Substitutions in an antibody Fv directed at an Anaerococcus isochorismatase family protein

The target is an isochorismatase family protein from Anaerococcus, with the sequence: MEREIGSFFIEGYNFNKKTYDNKDNTLLLVIDLQEKLMPAIYESDKIIKNSACLLKVFEMYGIKKIATEQYPKGLGQSVDEIKENLDDENIFSKTSFDAITDEVSSYLKENKITNVIITGAETHICVYQTVRRLLFEGYKVFVVEDAVSSFNEKQKSLGLKAMSDMGASLVNTEMLMFDLASDAKDENFKEISKMVKNLRK

The starting Fv, numbered sequentially along each chain, is: VH: EVQLVQSGAEVKKPGASVKVSCKASGYILANFPMHWVRQAPGQGLEWIGYIWLIYGVKTYARKFQGRVTMTADTSTSTVYMELSSLRSEDTAVYYCARGLGPYANAFAYWGQGTLVTVSS VL: DVQVTQSPSSLSASVGDRVTITCRSSQSLRDRKGINDLSWYLHKPGKAPQLLIYEASKRASGVPDRFSGSGSGTDFTLTISSLQPEDFATYYCQQGVYVEKTFGQGTKVEIK

Modelled complex:
């Protein structure tokens, strides 16, 4: 099967021609960015900020977004920055490390998702197991390296390497933002540029 | 059989610290949160917090933030709760407690309680 | 902060009486799976608390049939259908939905 050439989630190409808009088949999945977990996570402020930014950008382009929570009765709700950018019905609880529960799997299938963008924690546990599951099930998976983390840098780096070796694409927040606003004439370009300036501060 | 056995009663002066132990048997300590609850004389039950080793998480009620520290020793299957800067209102029976399951917040198993008396 | 408030604070009753204790929460105790995570405990002086009811209505192992729980959302009830001599104690509700667990202030059930 030929590899698609083009942007990660706007357009897909094959040798013949461009035929589909990937935005309708793309999902942002935010994994376990929760109140009681975040204090233990390396660079937690950075990954929260980047994930919240992507949630806002995906809203601007009408791209689907969901989140998971590991045992919120113990680890708390999603942090405010994440929760305020999602409808409550699109936040799913779990006790498994793998985020692809029956509920999430049903969401993926019902919405005909083929591309999954991953942010969250921990890179080497819940993120890793979720990406492994998605890749084995045939999804294209993009891990946002500056929006995932673990309790330290070493475990984050090991998780990223393992997922890359399995066939996940490693991207960063700005790559996705400018992939969506790929032309300075895009109606959202000014807002995207303002958001990027804020992320770089 | 799940059992929680606590250390003995303690008498402390105001300003001191106390460290209460809870030895767990019959299950793998790291897999379940261990909660701490106290009851002061004439008062109701009051949740202090929990430690859960598998997630590397310690969570304390706001009232106790900055004064309580929970630690564990997996080689002895023991959890410790340390309360510092003791005041007379900290006089209470302190309990360790575990839920029905690792994700259950109904406390089915309790230690026998440890009386901590704070007096000058 | 989620507050749970019990009513009454105390009551006097005779053996054989039907006793009803209520627990009201300042916020819904229904979790994301639709389960009401409210528990009831019995507590006697000098003993550890004993779990009676969990998930609003499920009896814990070894708890007699005379204990039942009901309610949903913010309003919950513990019922003792026929009070026995060993049931004179203080009863507590406890919410388990939010990270900071909270107990009701307690209801003391005394012999009339």
């Amino acid at each position: 099967m030929e590899r698609e050439i083009g942007s990660f989630f706007i357009e897909g190409y094959n040798f013949n021609k461009k035929t589909y808009d990937n935005k309708d088949n793309t999902l942002l999945l935010v994994i376990d960015l929760q109140e009681k977990l975040m204090p233990a996570i390396y660079e937690s402020d950075k990954i929260i900020k980047n994930s919240a930014c992507l949630l806002k950008v995906f809203e601007m382009y009408g791209i689907k977004k969901i989140a998971t929570e590991q045992y919120p009765k113990g680890l708390g709700q999603s942090v405010d920055e994440i929760k305020e950018n999602l409808d409550d019905e699109n936040i799913f609880s779990k006790t498994s490390f793998d985020a692809i529960t029956d509920e999430v799997s049903s969401y993926l299938k019902e919405n005909k998702i083929t591309n999954v963008i991953i942010t969250g924690a921990e890179t080497h546990i819940c993120v890793y197991q979720t990406v492994r599951r998605l890749l084995f099930e045939g999804y294209k998976v993009f891990v946002v390296e500056d929006a995932v983390s673990s309790f330290n840098e070493k475990q984050k780096s090991l998780g990223l390497k393992a997922m890359s070796d399995m066939g996940a694409s490693l991207v960063n927040t700005e790559m996705l933002m400018f992939d969506l606003a790929s032309d300075a004439k895009d109606e959202n370009f000014k807002e995207i540029s303002k958001m990027v300036k804020n992320l770089r501060k | 059989e799940v059992q929680l056995v606590q250390s003995g009663a303690e008498v402390k002066k105001p300003g001191a610290s106390v460290k209460v132990s809870c030895k767990a048997s019959g299950y793998i300590l790291a897999n379940f949160p261990m909660h701490w609850v106290r009851q002061a004389p004439g008062q109701g039950l009051e949740w202090i917090g929990y430690i859960w080793l598998i997630y590397g998480v310690k969570t304390y009620a706001r009232k106790f933030q900055g004064r309580v520290t929970m630690t564990a020793d997996t080689s002895t299957s023991t959890v410790y709760m340390e309360l510092s800067s003791l005041r007379s209102e900290d006089t209470a029976v302190y309990y360790c407690a575990r839920g029905l399951g690792p994700y259950a917040n109904a406390f089915a198993y309790w230690g026998q309680g440890t009386l901590v008396t704070v007096s000058s | 902060d989620v507050q749970v408030t019990q009513s009454p604070s105390s009551l006097s009753a005779s053996v054989g009486d039907r006793v009803t204790i209520t627990c009201r929460s300042s916020q819904s105790l229904r979790d994301r799976k639709g389960i009401n995570d409210l528990s009831w405990y019995l507590h006697k002086p000098g003993k550890a608390p004993q779990l009676l009811i969990y998930e609003a209505s499920k009896r814990a192992s070894g708890v007699p049939d005379r204990f039942s729980g009901s309610g949903s959302g913010t309003d919950f009830t513990l019922t003792i259908s026929s009070l026995q001599p060993e049931d004179f104690a203080t009863y507590y509700c406890q919410q388990g939905v939010y990270v900071e667990k909270t107990f009701g202030q307690g209801t003391k059930v005394e012999i009339k």

All structures and binding outcomes described here are computational estimates, and none has been measured.

(1) The first candidate carries heavy-chain Ala104Ser, for which tighter binding is computed. In CDR-H3, the alanine only grazes target Tyr71, whereas the serine forms a hydrogen bond to it through its own backbone. Since the hydroxyl does not make this bond, the benefit may come from how the loop sits. This candidate becomes the baseline.

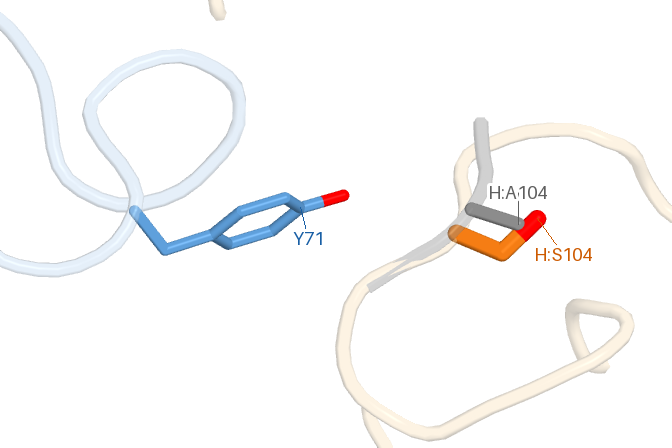
Heavy-chain Ala104Ser beside target Tyr71, with the old side chain in gray, the new one in orange and the target in blue. These views use one predicted model apiece and draw its polar contacts as dashes; the discussion ignores those that don't recur across predictions.

(2) As far as predicted binding goes, heavy-chain Tyr103Ser is severely detrimental. Serine at this CDR-H3 position keeps the backbone hydrogen bond and the packing against target Tyr71, but no longer reaches target Thr95. The ring probably fills space between these residues that a small polar side chain leaves empty. The baseline keeps its tyrosine.

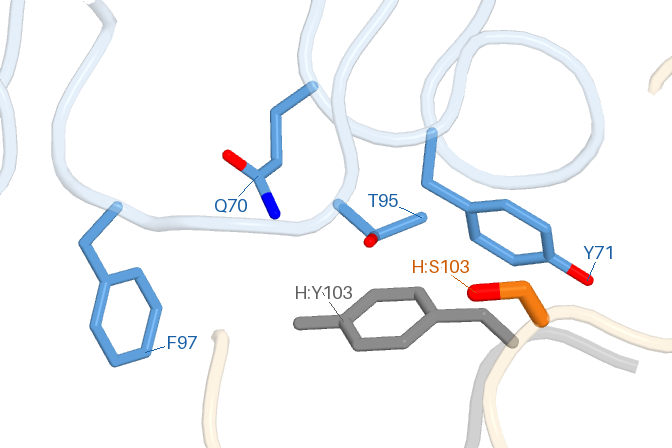
Heavy-chain Tyr103Ser with target Gln70, Tyr71, Thr95 and Phe97.

(3) Heavy-chain Tyr103Phe seems to leave the modelled affinity intact. Phenylalanine still rests against target Tyr71 and Thr95, although the backbone hydrogen bond to Tyr71 disappears. Set beside the serine result, this suggests that the ring matters more than either that bond or the hydroxyl. The substitution is not carried forward.

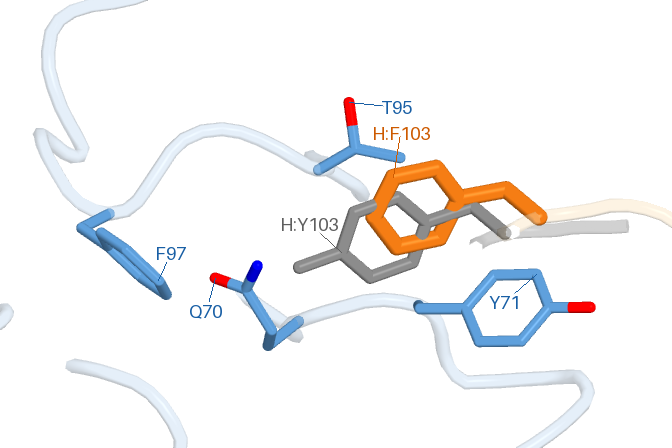
Heavy-chain Tyr103Phe with target Gln70, Tyr71, Thr95 and Phe97.

(4) The computed result for heavy-chain Gly56Arg is tighter binding. The glycine in CDR-H2 has no persistent contact with the target, while arginine extends to target Phe151, an aromatic partner well suited to its long chain and flat, charged tip. Elsewhere, light-chain Val99 gains contact with target Gly74, and heavy-chain Tyr103 loses its backbone hydrogen bond to target Tyr71. The added packing plausibly accounts for the gain, and Arg56 joins the baseline.

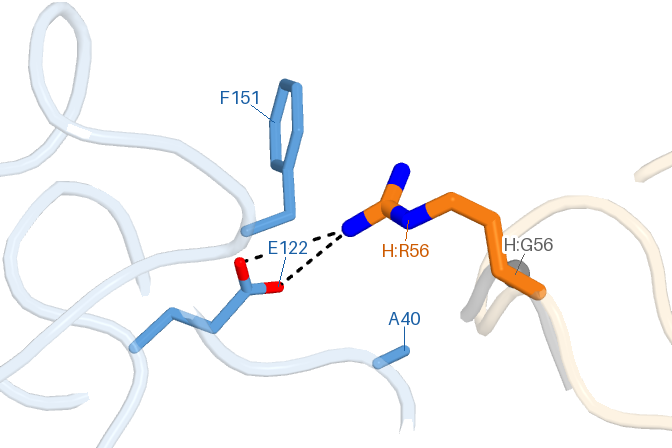
Heavy-chain Gly56Arg with target Ala40, Glu122 and Phe151.

(5) For predicted binding, heavy-chain Pro33Met together with light-chain Lys101Arg is neutral. Methionine in CDR-H1 adds a contact with target Tyr71 that proline lacks, and arginine in CDR-L3 reproduces the lysine's hydrogen bond to the backbone of target Lys73. Heavy-chain Trp52 also meets target Gly74, and heavy-chain Tyr103 recovers its backbone hydrogen bond. The contacts do not explain why these additions bring no advantage. Neither substitution is retained.

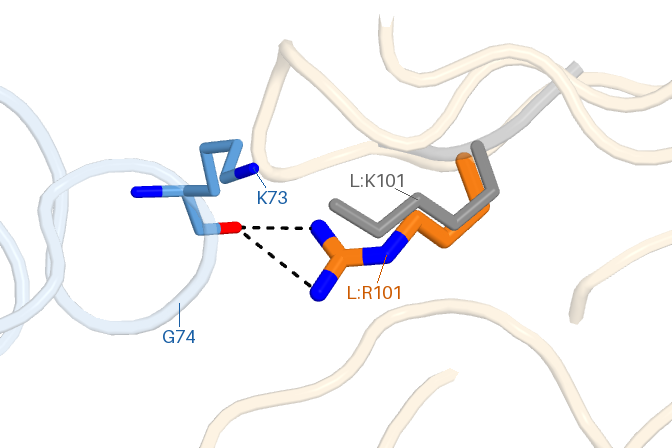
Light-chain Lys101Arg with target Lys73 and Gly74.

(6) Light-chain Tyr98Phe and Lys101Arg, both in CDR-L3, appear to preserve the predicted affinity. Either ring at position 98 makes only marginal contact with target Lys73, and either basic residue at 101 bonds to its backbone. These conservative exchanges seem to offer the target much the same chemistry, and the baseline stands.

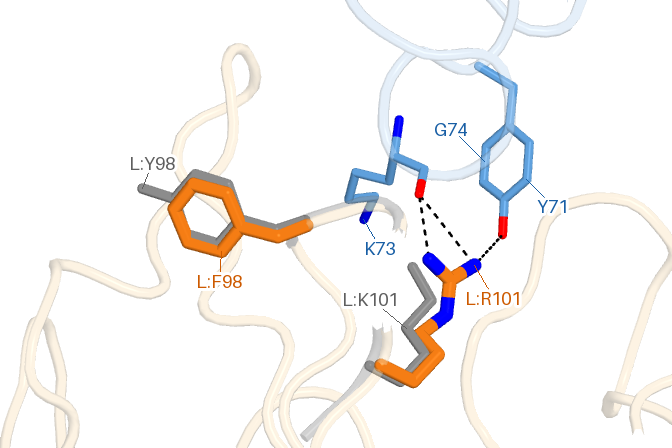
Light-chain Tyr98Phe and Lys101Arg with target Tyr71, Lys73 and Gly74.

(7) Heavy-chain Tyr103Trp is computed to weaken binding. Tryptophan touches target Tyr71 and Thr95 as tyrosine does, but heavy-chain Tyr55 loses its packing against target Leu37, as does light-chain Asp31 against target Lys73. The larger ring may fit only by displacing other parts of the interface, which would make a six-membered ring the preferred size here. Tyrosine remains in place.

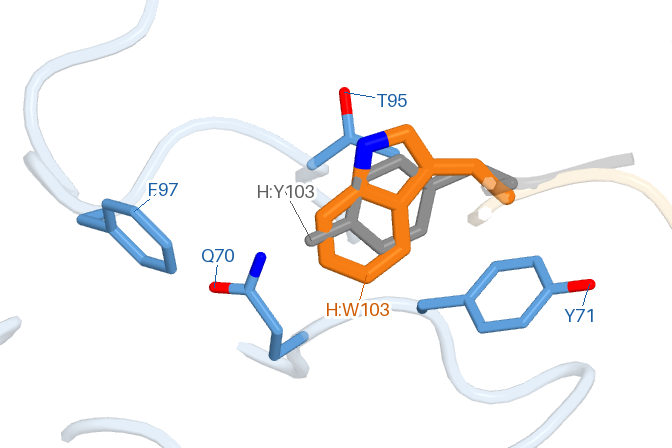
Heavy-chain Tyr103Trp with target Gln70, Tyr71, Thr95 and Phe97.

(8) In terms of modelled binding, pairing light-chain Asp31Glu with light-chain Val99Leu is detrimental. Glutamate in CDR-L1 maintains the packing and salt bridge with target Lys73, and leucine in CDR-L3 spreads from target Gly74 onto Lys36 and Gly76. Heavy-chain Tyr103 regains its backbone hydrogen bond. However, light-chain Arg32 loses its salt bridges to target Glu69 and Asp88, and trades packing against target Ile91 for a hydrogen bond to that residue's backbone. This rearrangement may outweigh the gains, but it cannot be assigned to either substitution alone. Both are dropped.

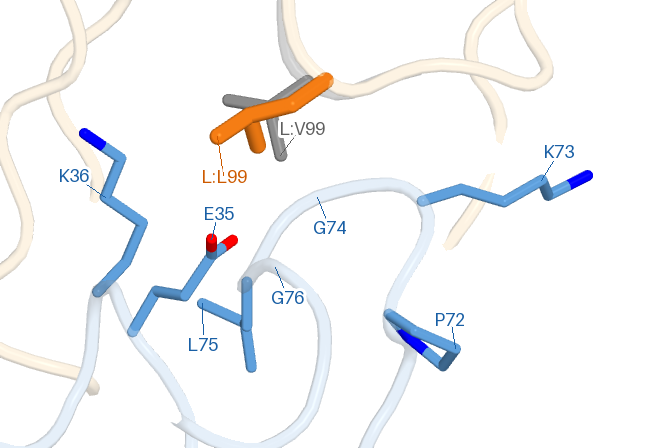
Light-chain Val99Leu with target residues including Lys36, Gly74 and Gly76.

(9) Heavy-chain Ser104Met seems to leave the expected affinity unchanged. Methionine makes the same backbone hydrogen bond to target Tyr71 as serine. That such different side chains perform alike supports the inference that this position acts through its main chain. Serine stays in the baseline.

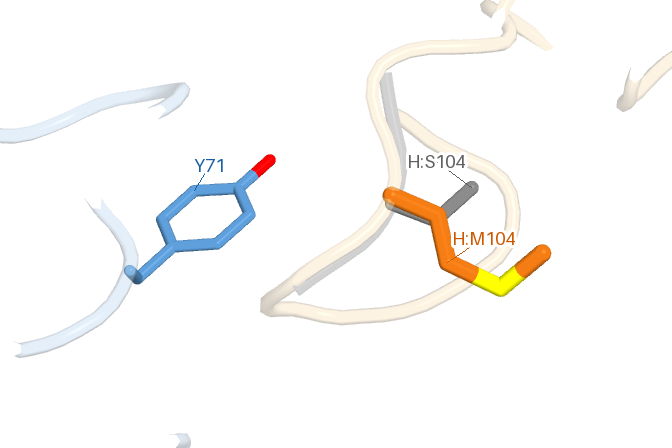
Heavy-chain Ser104Met beside target Tyr71.

(10) For heavy-chain Ile54Phe combined with heavy-chain Asn105Pro, the computation gives tighter binding. In CDR-H2, phenylalanine lies against target Phe97, where isoleucine has no stable contact. In CDR-H3, proline exchanges the asparagine's hydrogen bond to target Tyr71 for packing against target Lys73. Heavy-chain Tyr55 meanwhile loses its hydrogen bond and packing with target Gln70. Contact between aromatic rings and a stiffer loop could each help, though their shares are not separated. Both substitutions enter the baseline.

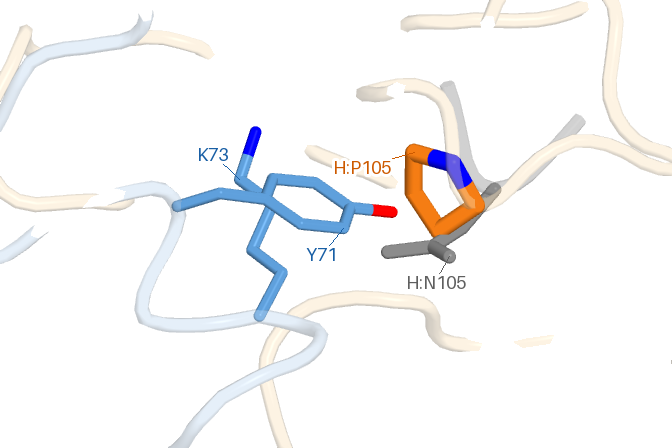
Heavy-chain Asn105Pro with target Tyr71 and Lys73.

(11) Where predicted binding is concerned, heavy-chain Tyr55Leu with light-chain Tyr98Arg is detrimental. Leucine in CDR-H2 retains the contact with target Leu75, and arginine, like the tyrosine it replaces, only brushes target Lys73. Heavy-chain Val57 even gains packing against target Leu37 and Leu75, so the contacts offer no clear cause. Loss of aromatic bulk or a positive charge near Lys73 might be responsible. The baseline is unchanged.

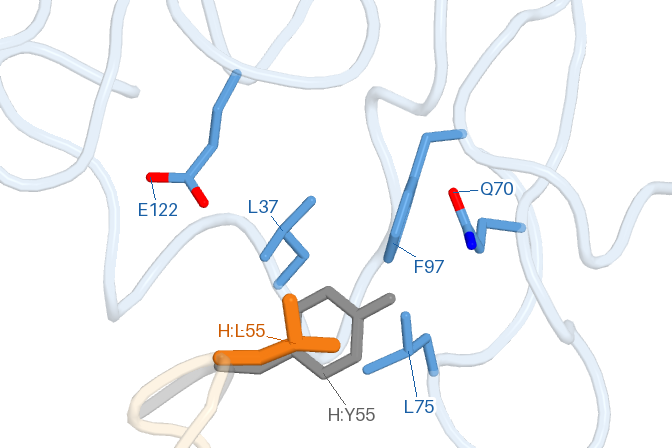
Heavy-chain Tyr55Leu with target Leu37, Gln70, Leu75, Phe97 and Glu122.

(12) Heavy-chain Pro105Leu appears to diminish the modelled affinity. Leucine touches target Tyr71 as well as Lys73, and heavy-chain Tyr55 re-engages target Gln70, while light-chain Val99 parts from target Gly74. Since broader contact brings no benefit, proline's value may lie in its compact shape and its restraint of the backbone. Proline is kept.

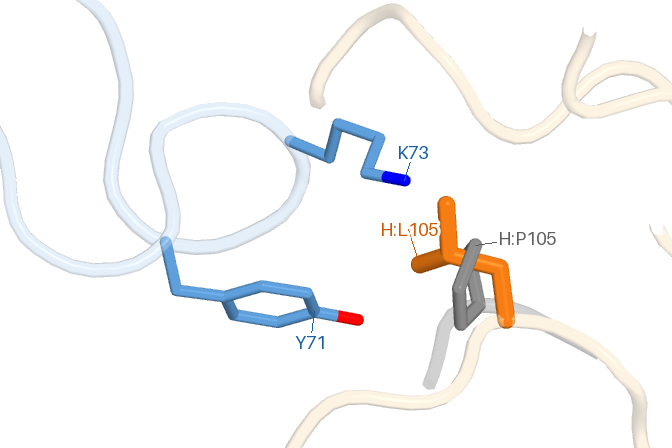
Heavy-chain Pro105Leu with target Tyr71 and Lys73.

(13) With light-chain Arg32Gln, computed binding is essentially unaltered. The arginine in CDR-L1 forms salt bridges with target Glu69 and Asp88 and lies against Ile91 and Ser93. Glutamine instead hydrogen-bonds to the target backbone at Ile91 and Ser93 and to the Ser93 side chain, and rests against Phe92. In the heavy chain, Tyr55 regains its bond to target Gln70, Ser104 loses its bond to target Tyr71, and Pro105 leaves target Lys73. The new polar contacts probably compensate for those lost. The baseline retains arginine.

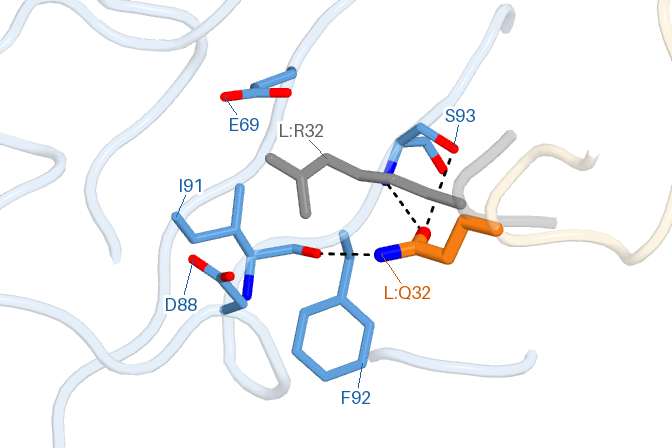
Light-chain Arg32Gln with target Glu69, Asp88, Ile91, Phe92 and Ser93.

(14) As for heavy-chain Phe54Gly with heavy-chain Ser104Lys, the predicted effect on binding is detrimental. Glycine gives up the contact with target Phe97, and lysine merely skims target Tyr71, without the backbone hydrogen bond. Heavy-chain Trp52 loses contact with target Leu75, and target Gln70 loses a hydrogen bond with heavy-chain Tyr103 while gaining a bond and packing with heavy-chain Tyr55. Either substitution could account for the decline, and neither is adopted.

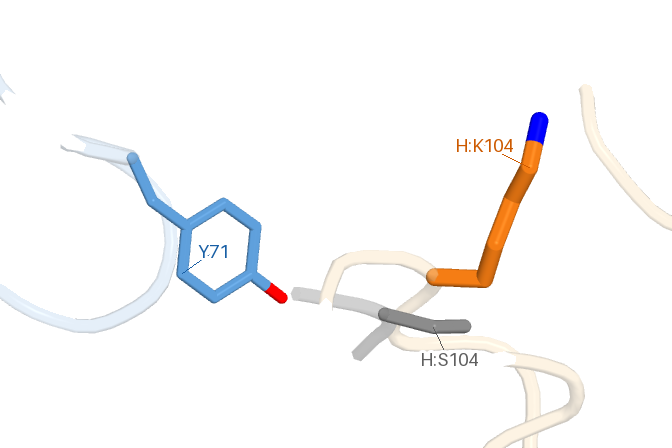
Heavy-chain Ser104Lys beside target Tyr71.

The best design overall is candidate 10, which carries heavy-chain Ile54Phe, Gly56Arg, Ala104Ser and Asn105Pro. It is predicted to bind far better than the starting Fv, with a confidently modelled interface. Its sequence is: VH: EVQLVQSGAEVKKPGASVKVSCKASGYILANFPMHWVRQAPGQGLEWIGYIWLFYRVKTYARKFQGRVTMTADTSTSTVYMELSSLRSEDTAVYYCARGLGPYSPAFAYWGQGTLVTVSS VL: DVQVTQSPSSLSASVGDRVTITCRSSQSLRDRKGINDLSWYLHKPGKAPQLLIYEASKRASGVPDRFSGSGSGTDFTLTISSLQPEDFATYYCQQGVYVEKTFGQGTKVEIK

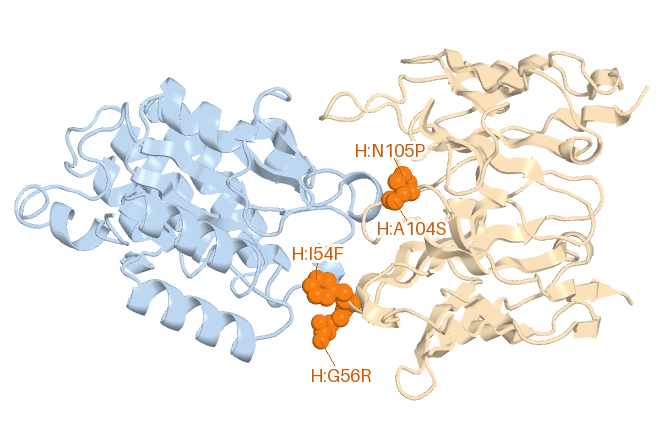
The whole final complex, with the target in pale blue, the binder in pale orange and the side chains that differ from the start as orange spheres.

The predictions favor a binder that surrounds the target segment from Gln70 to Leu75. In the heavy chain, they call for tyrosine or phenylalanine at 103, spanning target Tyr71 and Thr95, and for a residue at 104 whose backbone can bond to Tyr71, as with serine or methionine. Proline is preferred to leucine at 105. Heavy-chain Tyr50, Trp52 and Tyr55 supply aromatic contact along the same segment, while Arg56 extends the interface to target Phe151. Heavy-chain Phe54 reaches target Phe97, although its contribution is never tested alone.

The light chain supplies most of the charge pairing, with Asp31 and Asp37 meeting target Lys73, and Lys33 meeting target Glu103. Light-chain position 32 accepts arginine or glutamine, and position 101 appears to accept lysine or arginine. The predictions argue most strongly against shrinking heavy-chain 103 to serine, and also against enlarging it to tryptophan. They disfavor, as pairs, light-chain Asp31Glu with Val99Leu, heavy-chain Tyr55Leu with light-chain Tyr98Arg, and heavy-chain Phe54Gly with Ser104Lys. On this surface, a larger side chain that touches more of the target does not reliably improve predicted binding.